Student: Which surface of the target does this binder cover? The target is threonylcarbamoyl-AMP synthase from Gammaproteobacteria: MLQLSSTQVTPVIAQGGVIAYPTEAVYGLGCDPDNDQAIEKLLAVKQRPWQKGLILVASSFEQLLPYVDVAQLTQAQLDFAHSKWPGPFTFVMPVKSHVSNKLRGEFDSIAVRVSAHPIVRELCDSLNKPLVSTSANLAGQDPVLTSRQILTDFADKIDALVLGDLGQQAQPSTIIDARSGLVLRNGQ

The starting design is a 64-residue minibinder: MSEREELMEEVREFAADNMGVDADEIDSPSVAMEFMRAFIKQSGSEKAEELLRELYQLFAYDDN

The two are predicted to dock like this:
């Protein structure tokens, strides 16, 4: 696999490549959310059923507007999400009807985050769109915490590793259901 | 019965007992989540919150 900076990796993603990149707590796998074949490749690498859905990470909420059905949210629900972002908070939000089942899973919702992690922000800014995000692990294994382990576990399985350091979070993001306000997973 | 099937039956029983909803109306995890969200909003039930968390944990979004 190629080892590239956050600004050099754009052509790999645009061509439907699957990449590994550092996130707040663990390495993530990602691809272009608008490329179904890239998403299929990512799911196959993880042996992940499409029914579970995937997370989108972005550098701004504007990048998420093509995927999130904001008409189904109140202003108070939106304000609450924006009070947490940018930050290690993932919100499960209503999804627009055209969004691929491979992203949304079997649900009427999509999990989204506006990340504060500099590498994630640089990736999304360079693409001018969100990135698919899932933990970098093979089926049944713990998420990968080092670039060396990415190069070992994902050799010949993915197209590039984005150079950079993990963030300073001890735990994966907090997950909140936007419509109910319920904390589904506490990251803190 | 699998852990997923047991949870779906628990949600159906809760909805029948507390919301008057027929079990066959809850035919997917997405619909189950919808009913639990509605009941939480209406009543603030600790049990409905627990079921919604379990549905999420077992069926969805277990990532970074």
């Amino acid at each position: 696999m190629l080892q590239l900076s956050s600004t050099q990796v754009t052509p790999v993603i645009a061509q439907g490549g699957v990449i590994a990149y550092p996130t707040e707590a663990v390495y993530g796998l990602g691809c272009d959310p608008d490329n179904d074949q890239a998403i299929e490749k990512l799911l196959a690498v993880k042996q992940r059923p499409w029914q579970k859905g995937l997370i989108l990470v972005a550098s701004s909420f504007e990048q998420l507007l093509p995927y999130v059905d904001v008409a189904q949210l109140t202003q108070a629900q939106l304000d609450f999400a924006h009070s947490k972002w940018p930050g290690p908070f993932t919100f499960v939000m209503p999804v627009k009807s055209h969004v691929s089942n491979k992203l949304r899973g079997e649900f009427d919702s999509i999990a989204v985050r506006v990340s504060a992690h500099p590498i994630v922000r640089e990736l999304c800014d360079s693409l001018n769109k969100p990135l698919v995000s899932t933990s970098a692990n093979l089926a049944g294994q713990d998420p990968v915490l080092t670039s060396r382990q990415i190069l070992t576990d994902f050799a010949d399985k993915i197209d590039a590793l984005v150079l950079g350091d993990l963030g300073q979070q001890a735990q994966p993001s907090t997950i909140i259901d936007a419509r109910s306000g319920l904390v589904l997973r506490n990251g803190q | 019965m699998s852990e997923r099937e047991e949870l779906m039956e628990e949600v159906r029983e809760f909805a029948a007992d507390n919301m008057g909803v027929d079990a066959d109306e809850i035919d997917s995890p997405s619909v189950a989540m919808e009913f639990m969200r509605a009941f939480i909003k209406q009543s603030g039930s600790e049990k409905a919150e627990e079921l919604l968390r379990e549905l999420y944990q077992l069926f969805a979004y277990d990532d970074n």

Tutor: Two binder helices cover the target's Glu106–Asp108 loop and Asp177–Leu184 stretch, while an acidic tail reaches toward target Arg48 and Ser135. All structures and binding outcomes here are computed, not measured.

Student: Does R37K favour or disfavour binding?

Tutor: It disfavours predicted binding. In helix 2, binder Arg37 forms salt bridges with target Asp108 and Asp177. Lysine keeps the charge but only grazes Asp177, suggesting that arginine's reach and broad charged tip matter.

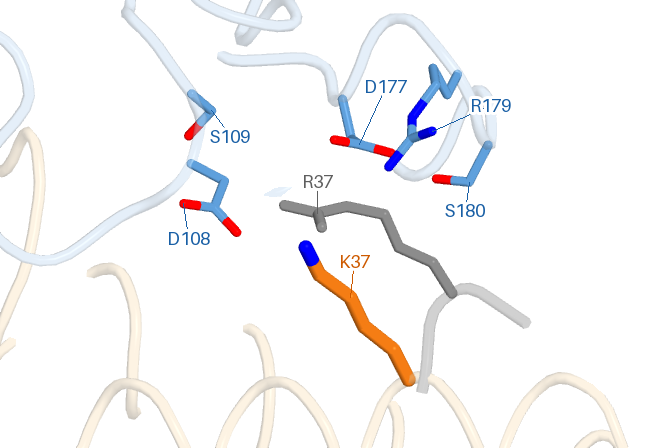
R37K, with the old side chain gray, the new one orange, and target residues including Asp108 and Asp177 blue. These views use one predicted model apiece and draw its polar contacts as dashes; the description keeps to bonds found in a majority of the models.

Student: Tell me what Y56D does to affinity.

Tutor: It lowers predicted affinity sharply. Binder Tyr56, in helix 3, rests against target Val92 and Leu184. The mutant cannot be placed reliably, but a short, charged side chain probably suits that greasy patch poorly.

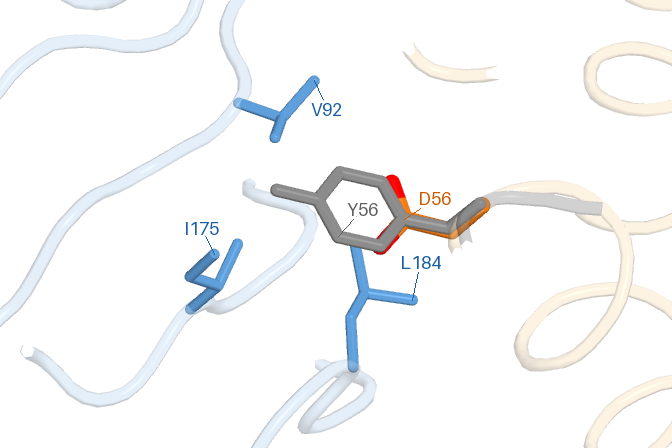
Y56D laid onto the earlier design's pose, with target Val92, Ile175 and Leu184.

Student: Should I worry about E49I?

Tutor: Yes, binding is predicted to worsen. Glutamate and isoleucine at this helix 3 position both lie against target Leu182, so the contacts don't explain the loss.

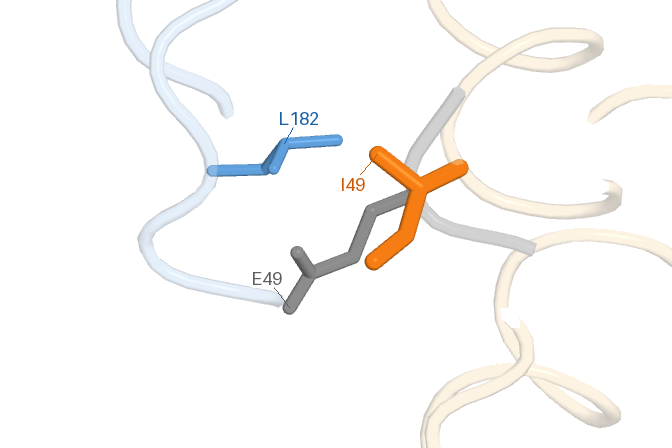
E49I beside target Leu182.

Student: Judge Y56N with D63E: does binding drop?

Tutor: Yes, it is expected to drop. Binder Asn56 keeps target Leu184 but loses Val92. In the tail, Asp63 forms salt bridges with target Lys46 and Arg48 and hydrogen bonds with Thr134 and Ser135, whereas the longer glutamate only brushes Ser135 and Arg185. Either change could be responsible.

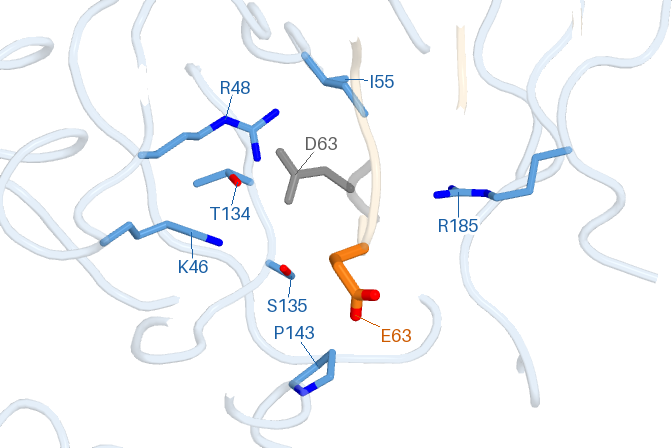
D63E with target residues including Lys46, Arg48, Ser135 and Arg185.

Student: Comment on whether E49F favours binding.

Tutor: It strongly disfavours binding in the prediction. Glutamate's contact with target Leu182 gives way to a complex too uncertain to interpret. As with isoleucine, having a leucine nearby doesn't make a hydrophobic replacement useful.

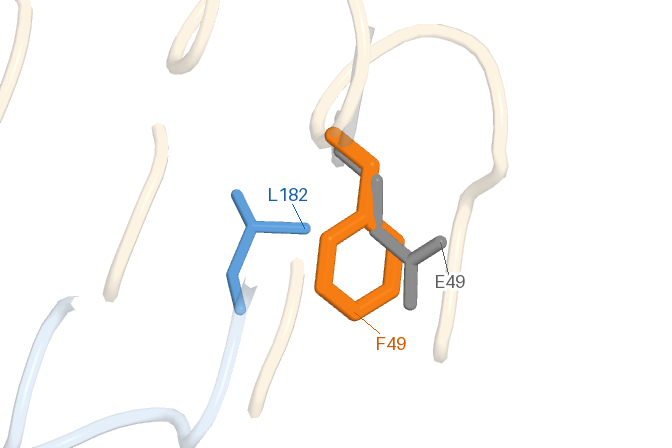
E49F beside target Leu182.

Student: What does S30N do to affinity?

Tutor: It raises predicted affinity, making this mutant the current lead. Binder Ser30, in helix 2, touches target Phe107 and hydrogen-bonds to the Asp108 backbone. Asparagine keeps both contacts and also packs against Asp108, so it may fit this loop more fully. Binder Tyr61 additionally meets target Leu54.

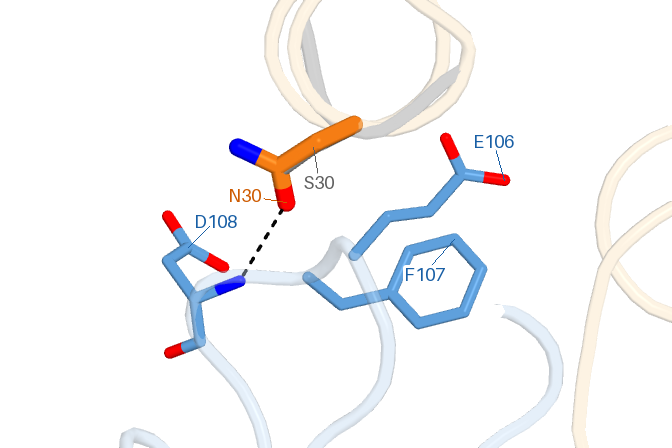
S30N with target Glu106, Phe107 and Asp108.

Student: Is L52Q with Y61K cause for concern?

Tutor: No, predicted binding stays about level, and the lead stands. The tail's Tyr61 nestles among target Leu54, Val92, Phe107 and Ile110, while lysine makes only a backbone hydrogen bond to Arg48. In helix 3, Gln52 keeps leucine's contact with target Leu182, adds Leu184 and hydrogen-bonds to Asp177. Gains may offset losses, or the tyrosine may matter less than it appears to.

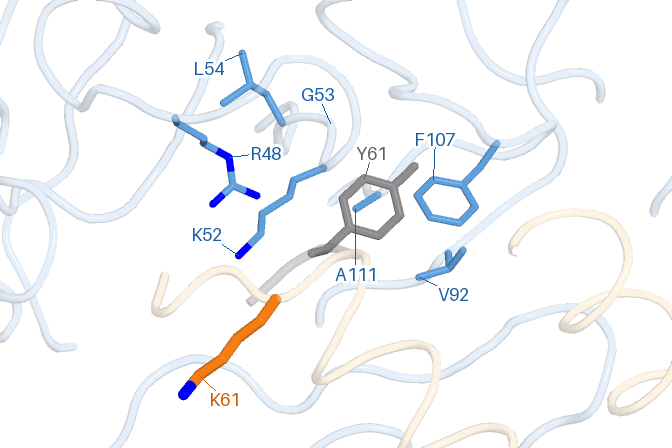
Y61K with target residues including Arg48, Leu54, Val92 and Phe107.

Student: Does binding drop with F59H?

Tutor: Yes, predicted binding drops. Both rings, on helix 3, touch target Phe107, but the more polar histidine is probably a poorer partner for it. Binder Pro29 also loses target Glu106, and binder Arg37 loses its bridge to target Asp108.

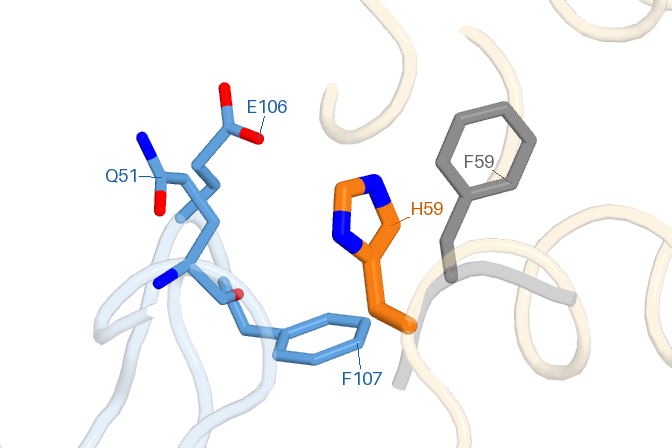
F59H with target Gln51, Glu106 and Phe107.

Student: Does P29K favour or disfavour binding?

Tutor: It heavily disfavours modelled binding. Binder Pro29 leans on target Glu106, and lysine adds a salt bridge and hydrogen bond there, plus contact with Phe107. However, binder Arg37 loses its bridge to target Asp108 and its packing against Asp177. Proline's rigidity may help position helix 2, though the contacts don't settle that.

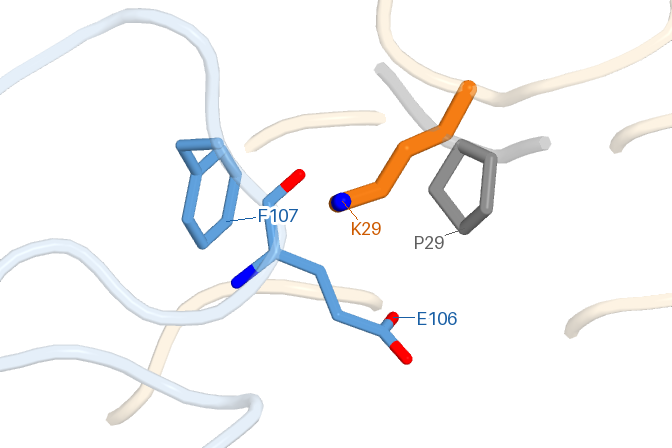
P29K with target Glu106 and Phe107.

Student: Tell me how R37D affects affinity.

Tutor: It lowers computed affinity greatly. No trustworthy arrangement emerges, but the change puts a negative charge where arginine pairs with target Asp108 and Asp177, so repulsion is plausible. Since lysine also falls short, shape probably counts alongside charge.

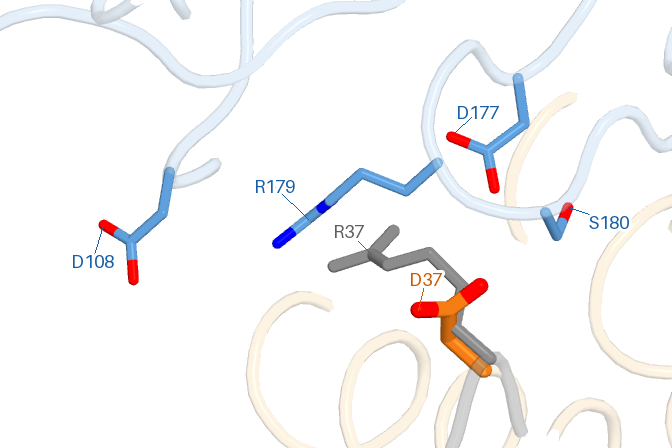
R37D with target Asp108, Asp177, Arg179 and Ser180.

Student: Should R4M with E49R worry me?

Tutor: Yes, binding is predicted to worsen substantially. Arg4, in binder helix 1, sits near the similarly charged target Lys52, while methionine finds no lasting contact. Binder Arg49 still touches target Leu182, but the binder loses contacts along the target's Glu106–Asp108 loop. The charge reversal is a suspect, given the other mutants at position 49, but neither change is isolated.

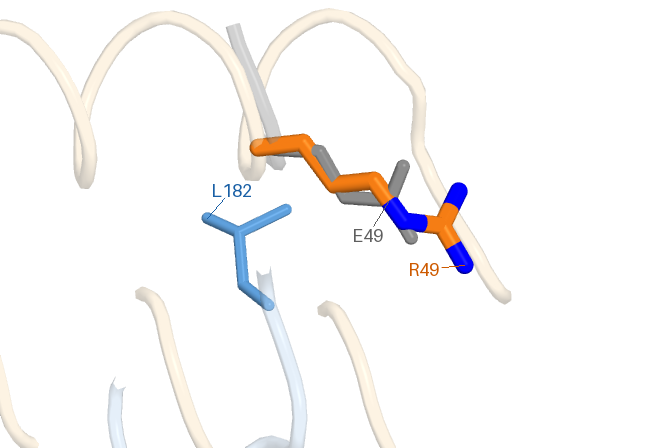
E49R beside target Leu182.

Student: Judge A60E: does binding fall?

Tutor: Yes, it falls steeply in the prediction. Binder Ala60, at the end of helix 3, sits against target Phe107. Glutamate gives that up and makes a backbone hydrogen bond to target Arg48. A carboxylate is probably unwelcome beside the aromatic ring.

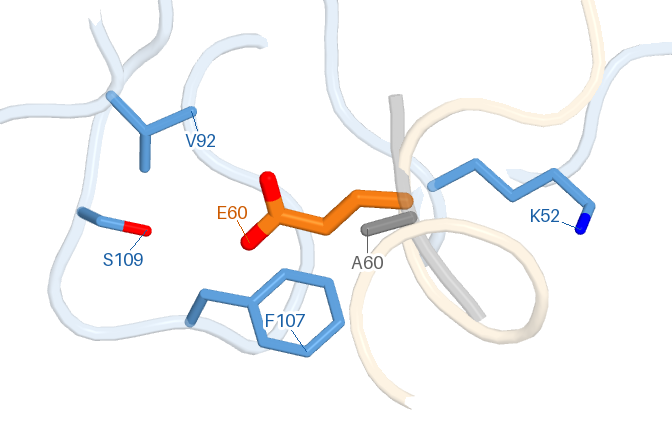
A60E with target Lys52, Val92, Phe107 and Ser109.

Student: Comment on whether K41M helps or hinders binding.

Tutor: It is predicted to help, and joins S30N in the current lead. Binder Lys41, in helix 2, has no stable partner, whereas methionine settles against target Arg179 and Ser180. An uncharged chain may lie more easily along that arginine. Binder Asn30 gains a hydrogen bond to target Asp108 while binder Arg37 loses its bridge there, so losing that bridge is unlikely to explain the earlier setbacks alone.

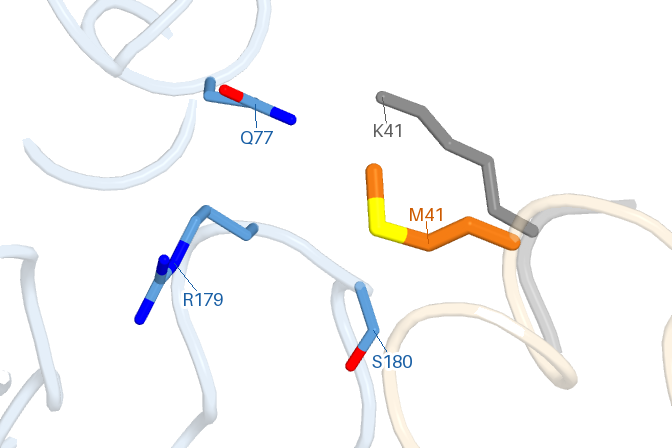
K41M with target Gln77, Arg179 and Ser180.

Student: What happens to affinity with N64Q?

Tutor: Predicted affinity is essentially unchanged, so asparagine stays. The binder's terminal Asn64 touches target Val26 and hydrogen-bonds with Arg113, Ser133 and Ser173. Glutamine retains only the Ser133 bond, suggesting the others contribute little.

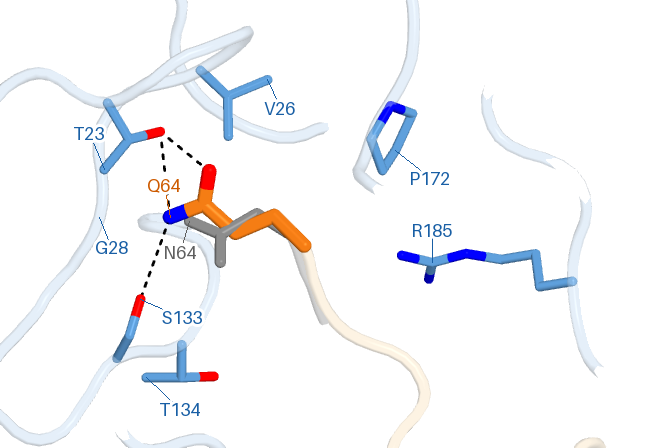
N64Q with target residues including Val26, Ser133 and Thr134.

Student: Need I worry about N64F?

Tutor: No, it seems to leave modelled binding alone, and it isn't carried forward. The ring trades asparagine's hydrogen bonds for packing against target residues including Thr23, Val26, Thr134 and Pro172. This site apparently accepts quite different chemistries.

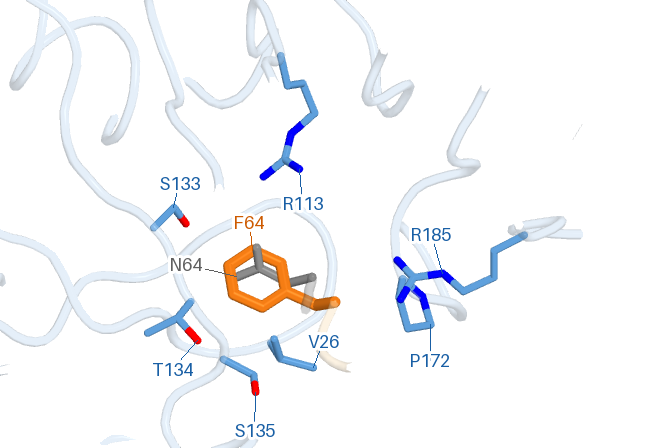
N64F with target residues including Val26, Thr134, Ser135 and Pro172.

Student: Judge L52M with A60M: does binding drop?

Tutor: No, it is predicted to climb, and both changes enter the current lead. Binder Leu52 touches target Leu182, while Met52 also reaches Asp177 and Leu184. Binder Met60 keeps alanine's contact with target Phe107. Flexible, nonpolar chains plausibly fill these sites better, although neither can take sole credit. The tail also shifts, with binder Tyr61 leaving target Val92 and Ala111.

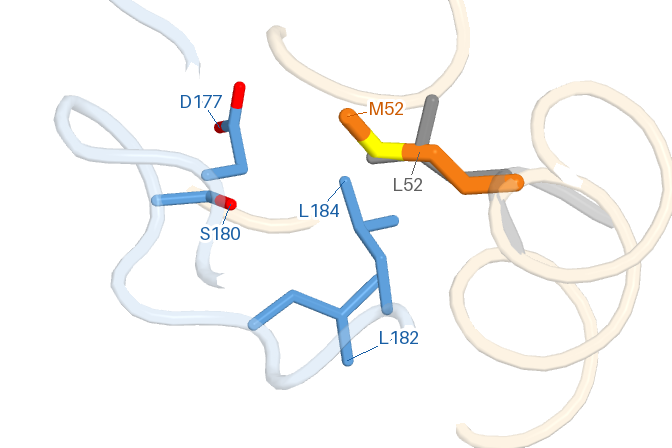
L52M with target Asp177, Ser180, Leu182 and Leu184.

Student: Which design is best overall?

Tutor: The one carrying S30N, K41M, L52M and A60M. Its interface is confidently modelled, and its predicted binding is far better than at the start. Its sequence is: MSEREELMEEVREFAADNMGVDADEIDSPNVAMEFMRAFIMQSGSEKAEELMRELYQLFMYDDN

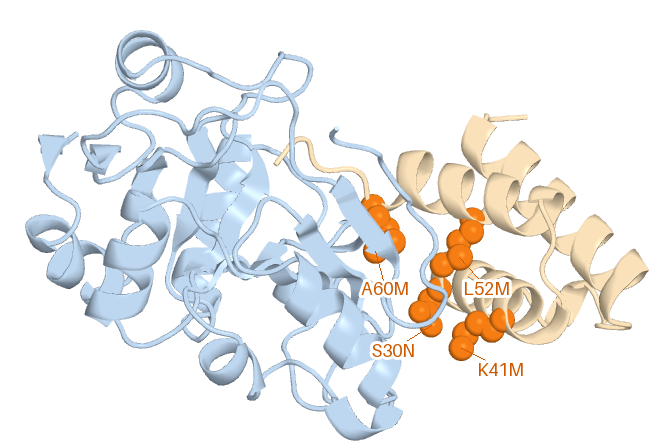
The final complex, with the target pale blue, the binder pale orange, and the side chains of S30N, K41M, L52M and A60M as orange spheres.

Student: So what does this target want from a binder?

Tutor: The predictions favour close, mostly nonpolar packing on two patches. Around target Phe107, that means binder Pro29, Met33 and a nonpolar residue at 60, with Asn30 hydrogen-bonding to target Asp108. Phenylalanine is preferred to histidine at binder position 59, although it lacks a steady contact in the final model. Along target Asp177–Leu184, they favour binder Arg37 for its salt bridge, methionine at 41, Glu49, the aromatic Tyr56, and Met52, which is only assessed together with Met60.

In the tail, the models keep an aspartate near target Arg48, while binder position 64 tolerates an amide or a ring. They disfavour acids at binder positions 37, 56 and 60, lysine at 29 or 37, and isoleucine or phenylalanine at 49.